# Changing a minibinder against a bacterial cupin

The target is a bacterial cupin domain-containing protein.

Target sequence: MIDNKKLSADDLISILKLQPHPEGGAFRETYRSIIPAQVRDVRSVCTAIYFLIRQSQTTAWHRVKSDEIYHFYYGAPIELALISPDGNFSKHILCTDVKSGERPQIMVPANYWQSARSLGAFTLIGCTVSPGFDFLDFEMITIEKLEKMFPQLKLA

Starting binder sequence: SKEEAAKQIYHDNKMKREQDAYNVHMEAIQNGLTEEEKQAKLAKFKKDSSEALAKGLAELAAQ

Predicted starting complex, target first:
């Protein structure tokens, strides 16, 4: 059995067949439920992806109109920064040292702005979205616009 | 069954719409589309997807 601690980011991208994501990093959708839900227009009830982030990559600030759950799989911790629609900022660490306050699963509510970075060489996670992910709901924003929207925040 | 066929038509329609929307987002990054150009392309694919879905469901109902 291959020792997963020796896998590189390039190995994982190749083996899991990941492609570039518009927010940064690499991903692949592994699940889209055939069960429909009537939400805004018809959507899948759930989608799931693999997502890989390298140390040199911080995802663009973005939001979606569905709840999203991050699941830790492999590598370094993820620092997940969130801004609520009201401008409340929080940081969360996605990894496995629960005694230190890390969590291997973190939920991002719909319409929260989010940005993630790896705290080491790379991190592989899963993301589940319900109702299912749709790029028509996907919105990225620059730090400059986000600071204008919430002037109390210093995000750079 | 017709119910199963309808679910498949919805599923296939959304998979195509997702691929089209992904391609627009990547084009915007790679080619520097304005926000207006990006939103216009996304709106077109949303409209095309809705029309194709309605057509597929109507054809199923006529069987």
């Amino acid at each position: 059995m291959i020792d997963n601690k020796k896998l590189s980011a390039d190995d994982l991208i190749s083996i899991l067949k990941l492609q570039p994501h518009p927010e940064g990093g690499a991903f692949r959708e592994t699940y889209r439920s055939i069960i429909p839900a009537q939400v805004r227009d018809v959507r899948s009830v759930c989608t799931a992806i693999y997502f890989l982030i390298r140390q040199s990559q911080t995802t663009a600030w973005h939001r979606v109109k569905s709840d999203e759950i991050y699941h830790f799989y492999y590598g370094a911790p993820i620092e997940l920064a969130l801004i609520s629609p009201d401008g409340n900022f929080s940081k969360h660490i996605l990894c496995t040292d629960v005694k230190s306050g890390e969590r291997p699963q973190i939920m991002v509510p719909a319409n929260y702005w989010q940005s993630a970075r790896s705290l080491g060489a790379f991190t592989l996670i899963g993301c589940t979205v319900s109702p299912g992910f749709d790029f028509l709901d996907f919105e990225m924003i620059t730090i400059e616009k986000l600071e204008k929207m919430f002037p109390q925040l210093k995000l750079a | 069954s017709k119910e199963e066929a309808a679910k498949q038509i919805y599923h296939d329609n959304k998979m195509k719409r997702e691929q089209d929307a992904y391609n627009v987002h990547m084009e915007a990054i790679q080619n520097g589309l304005t926000e207006e150009e990006k939103q216009a392309k996304l709106a077109k694919f949303k409209k095309d997807s809705s029309e194709a879905l309605a057509k597929g469901l109507a054809e199923l109902a006529a069987q």

All structures and outcomes here are computed rather than measured, and real binding may differ.

## 1. K14G and M15K

Would K14G with M15K hurt the binder's modelled grip on the target?

No, it is predicted to improve it greatly, and both changes are kept. In the binder's first helix, Gly14 gives up lysine's contacts with target Asp41 and Val42, while Lys15 rests against target Arg32 as methionine did. Binder Arg17 trades its salt bridge to target Asp41 for a hydrogen bond to the Val42 backbone. Glycine may let the helix settle closer, though neither change is tested alone.

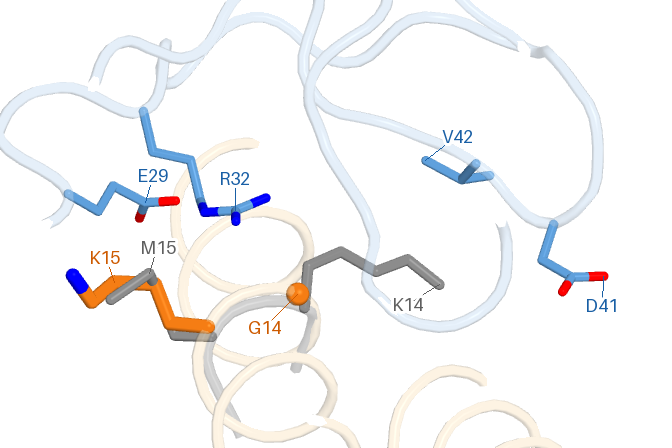
K14G and M15K, with old side chains gray, new ones orange, and target Arg32, Asp41 and Val42 blue. Here and below, any dashes link polar atoms that lie close in one sampled model; some don't hold up in repeat predictions, and the text doesn't count them.

## 2. H11W

Is H11W expected to enhance binding?

No, predicted binding is about the same, so binder His11 stays. Tryptophan preserves the hydrogen bond to target Arg32's backbone and the contacts with Arg32 and Ile34, so the larger ring seems to add little.

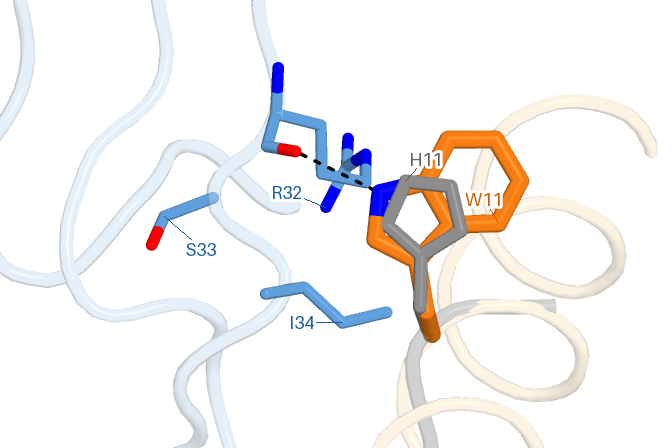
H11W beside target Arg32, Ser33 and Ile34.

## 3. Y10I and E18S

Is the mutant with Y10I and E18S predicted to bind less well than the running best?

Yes, weaker binding is expected. Binder Ile10 still touches target Val42 but lacks tyrosine's reach to Pro36. Binder Ser18 removes a negative charge near target Asp134 but loses packing against Phe133 and Phe135. Either change could be responsible.

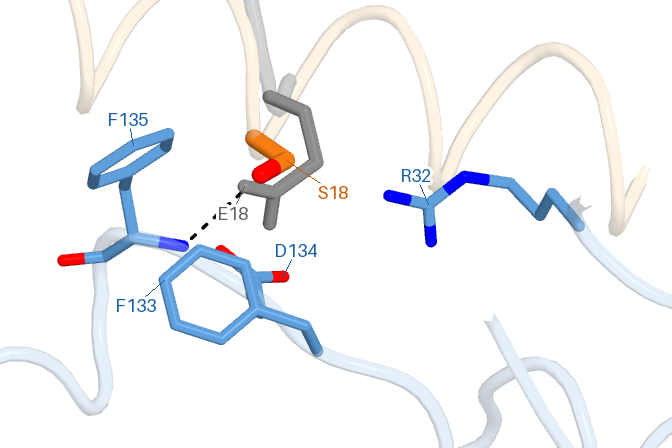
E18S beside target Phe133, Asp134 and Phe135.

## 4. H11L and H25F

Do H11L and H25F give better computed affinity than the running best has?

No, predicted affinity is poorer, and the binder shifts on the target. Neither replacement can make the side-chain hydrogen bonds available to histidine, and the links from binder positions 11 and 25 to the backbones of target Arg32 and Phe135 disappear. These may help hold the helix in register.

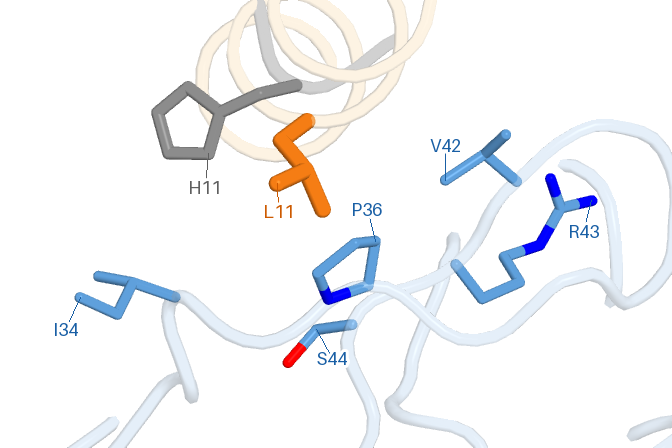
H11L near target Pro36, Val42 and Ser44, with the old binder laid onto the new pose.

## 5. K7N and F45V

Would K7N with F45V be expected to loosen the binder's grip?

No, the modelled grip is much stronger, and both changes carry forward. Binder Asn7 keeps contact with target Ile34 and adds Pro36. Val45, in the binder's second helix, only grazes target Leu136, which binder Ala21 now meets too. Smaller side chains may allow a closer fit, but their contributions cannot be separated.

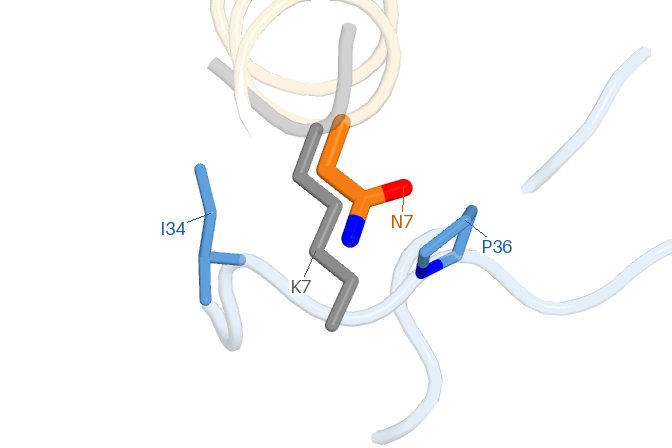
K7N beside target Ile34 and Pro36.

## 6. E18K and L42Y

Does E18K with L42Y enhance modelled binding?

No, it sharply reduces predicted binding. Binder Lys18 gains a salt bridge to target Glu29, but sits near positively charged Arg32 and loses the hydrogen bond to Phe135's backbone, plausibly a poor trade. Binder Tyr42 touches target Leu136 as leucine did, though its bulk could also matter.

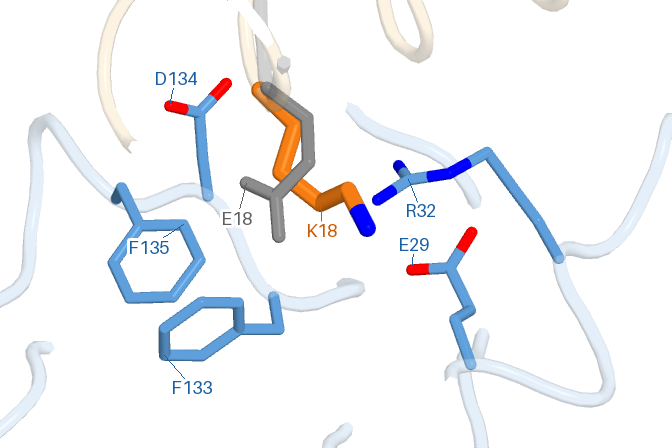
E18K among target Glu29, Arg32 and Phe135.

## 7. R17V

Should R17V be expected to bind less well than the running best?

Yes, far weaker binding is expected. Binder Arg17 forms a salt bridge with target Asp134 and a hydrogen bond to Val42's backbone. Valine lies against target Asp134 and Leu136 but makes neither polar link, suggesting that this site needs arginine's reach and charge.

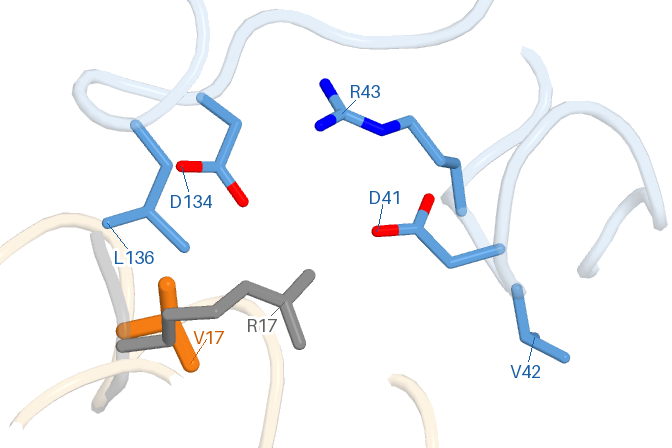
R17V near target Val42, Asp134 and Leu136.

## 8. E18S

Does E18S alone give better computed affinity than the running best has?

Yes, predicted affinity is better, and the change is kept. Binder Ser18 retains the hydrogen bond to target Phe135's backbone while probably relieving repulsion from Glu29 and Asp134. Binder Arg17 also regains its salt bridge with target Asp41. This points to Y10I as mutant 3's liability, although the backgrounds differ.

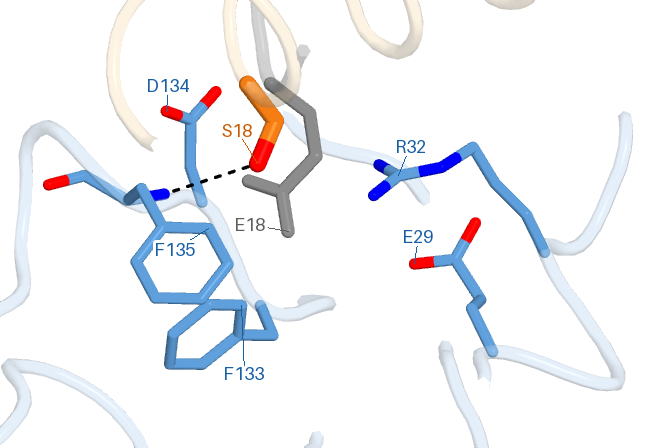
E18S among target Glu29, Asp134 and Phe135.

## 9. R17Q and Y22L

Would R17Q with Y22L hurt the binder's modelled grip?

Yes, it is predicted to weaken it severely. The binder's neutral Gln17 hydrogen-bonds to target Asp134 but cannot replace arginine's salt bridges to Asp41 and Asp134. Binder Leu22 still nestles against target Pro22, Phe27 and Phe135, yet lacks tyrosine's hydrogen bond to the Pro20 backbone.

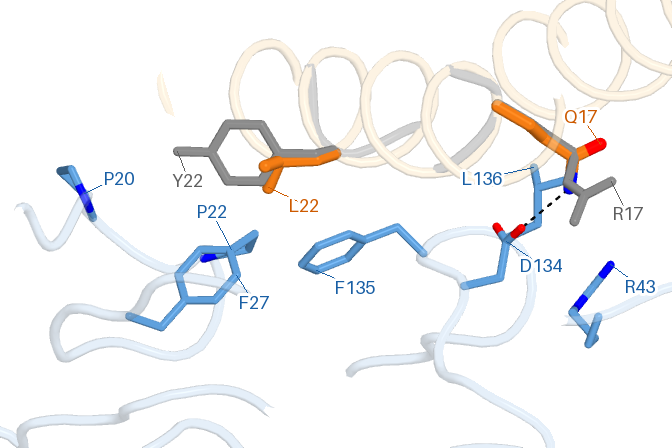
R17Q and Y22L with target Pro20, Phe27, Asp134 and Phe135.

## 10. N7Y and R17Q

Is N7Y with R17Q predicted to strengthen binding?

No, computed binding falls steeply. Binder Tyr7 holds target Pro36 but loses Ile34. Binder Gln17 again forfeits the salt bridges, along with the backbone hydrogen bonds to target Asp41 and Val42. Given R17V, losing arginine is the likelier cause.

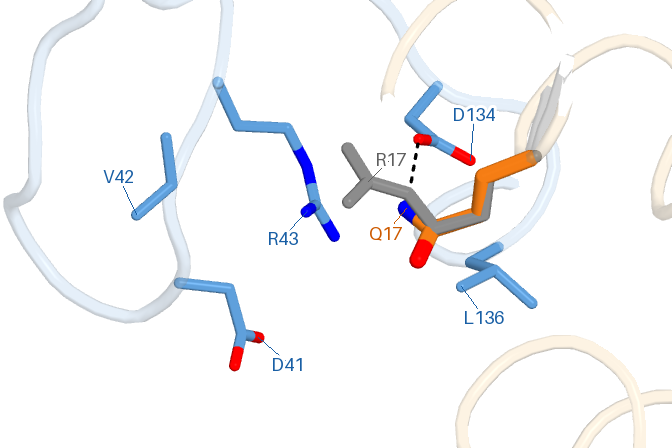
R17Q near target Asp41, Val42 and Asp134.

## 11. R17S and H25N

Is weaker binding expected from R17S with H25N than from the running best?

Yes, much weaker binding is predicted. Binder Ser17 manages only a hydrogen bond to target Asp134. Binder Asn25 stays against target Pro22 and Phe138 but loses histidine's packing and hydrogen bond at Phe135. Both side chains may be too short.

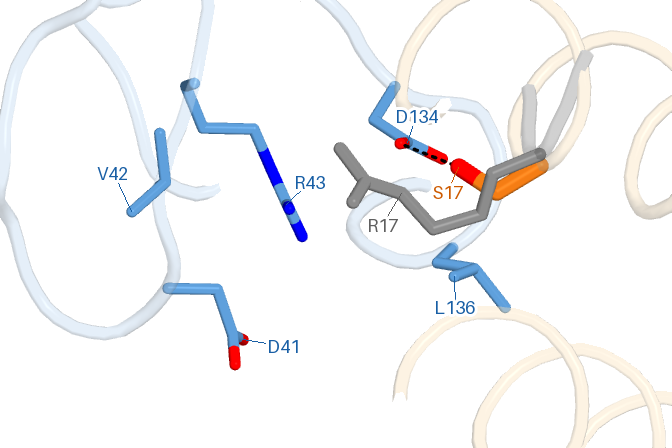
R17S near target Asp41, Asp134 and Leu136.

## 12. S18I and Y22N

Do S18I and Y22N improve on the running best's computed affinity?

No, predicted affinity is far poorer. Binder Ile18 puts a nonpolar group against target Arg32 and Asp134 and drops the hydrogen bond to Phe135. Binder Asn22 touches only target Phe135, losing tyrosine's contacts with Pro20, Pro22 and Phe27. Both losses may contribute.

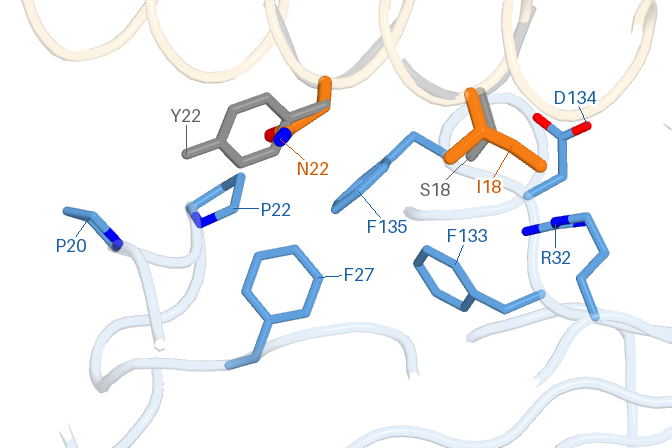
S18I and Y22N with target Pro22, Phe27, Asp134 and Phe135.

## 13. Y10I and K46V

Would Y10I with K46V hurt the binder's modelled hold?

Yes, it is predicted to weaken binding. Binder Ile10 again loses target Pro36, adding to the case for tyrosine. Binder Val46 keeps touching target Leu136, but binder Leu42 and Val45 no longer do, which may also cost something.

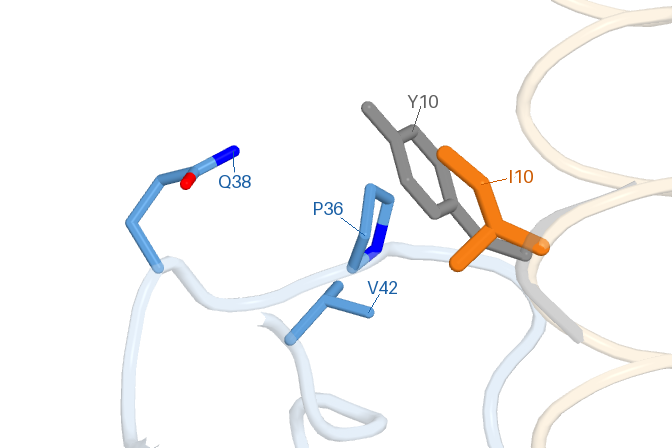
Y10I beside target Pro36, Gln38 and Val42.

## 14. H11Y and S18T

Is H11Y with S18T expected to enhance binding?

No, predicted binding is essentially unaltered, and neither change is kept. Binder Tyr11 loses the hydrogen bond to target Arg32 but spreads onto Ser33, perhaps compensating. Binder Thr18 has a hydroxyl like serine's and preserves the bond to target Phe135.

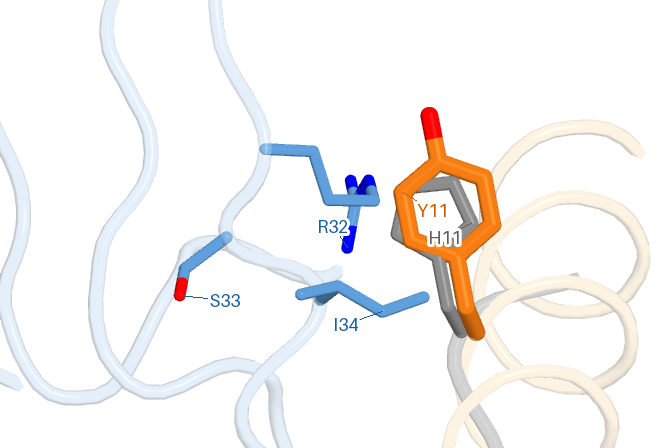
H11Y beside target Arg32, Ser33 and Ile34.

## 15. S18T and A40R

Is the mutant with S18T and A40R predicted to bind less well than the running best?

No, comparable binding is expected, and the running best stands. Binder Thr18 reproduces serine's contacts with target Asp134 and Phe135. Position 40, in the binder's second helix, makes no lasting target contact as either alanine or arginine.

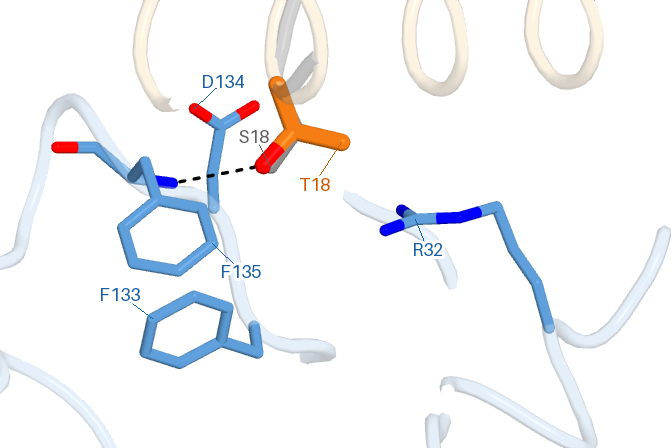
S18T beside target Asp134 and Phe135.

## 16. G14Y and K15W

Do G14Y and K15W give better predicted affinity than the running best has?

No, modelled affinity is much poorer. Binder Trp15 leans on target Arg32 as lysine did. Binder Tyr14 gains contacts with target Val42 and Arg43, but binder Arg17 loses its backbone hydrogen bonds to target Asp41 and Val42. Bulk at position 14 may crowd the arginine away from this loop.

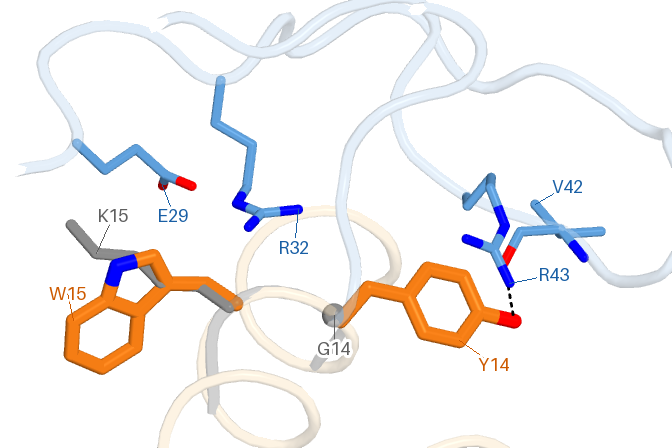
G14Y and K15W with target Arg32, Val42 and Arg43.

## 17. S18N and I29A

Would S18N with I29A hurt the binder's modelled grip?

No, binding is predicted to hold steady, and neither change is kept. Binder Asn18 maintains the hydrogen bond to target Phe135. Binder Ala29 loses isoleucine's contacts with target Pro22 and Met140, which appear dispensable.

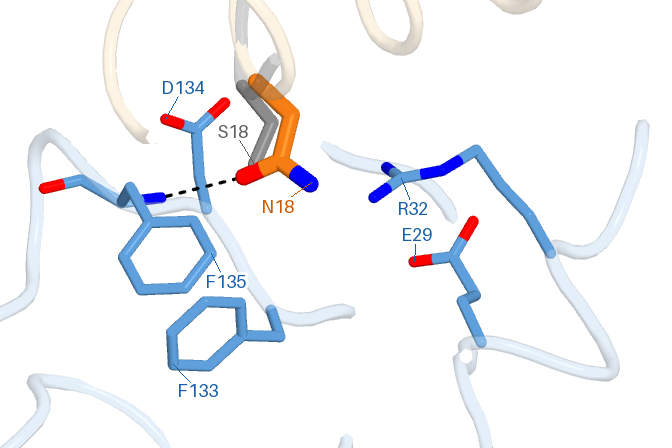
S18N beside target Asp134 and Phe135.

## What this target wants from a binder

Mutant 8 ranks best overall, with predicted binding far better than the start's. It carries K7N, K14G, M15K, E18S and F45V.

Final sequence: SKEEAANQIYHDNGKKRSQDAYNVHMEAIQNGLTEEEKQAKLAKVKKDSSEALAKGLAELAAQ

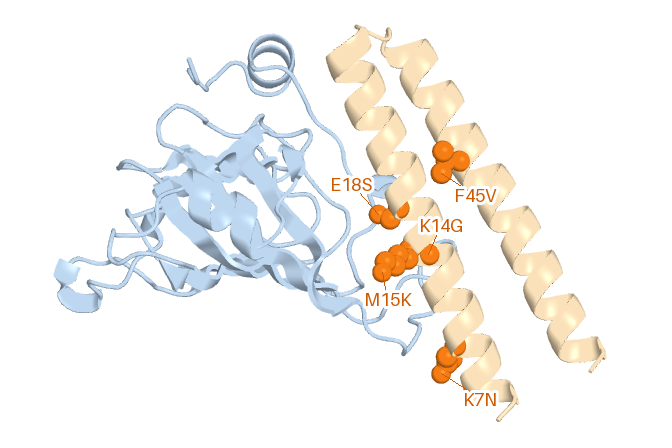
The final complex, with the target pale blue, the binder pale orange and the changed side chains as orange spheres.

The predictions favor an interface carried by the binder's first helix, with the second resting against target Leu136. The clearest preference is arginine at binder position 17, bridging target Asp41 and Asp134. Binder position 18 suits a small, neutral hydrogen-bonding residue (serine, threonine or asparagine) facing the backbone of target Phe135.

Paired changes suggest, less firmly, keeping binder Gly14 for room, Tyr10 against target Pro36, and binder Tyr22 and His25 to combine ring packing with backbone hydrogen bonds around target Pro22 and Phe135. Binder position 11 accepts histidine, tryptophan or tyrosine, while positions 29 and 40 seem tolerant.

On the binder, the predictions disfavor replacing Arg17, placing a charged or purely nonpolar side chain at 18, adding bulk at 14, and giving up the rings or hydrogen bonds at 22 and 25.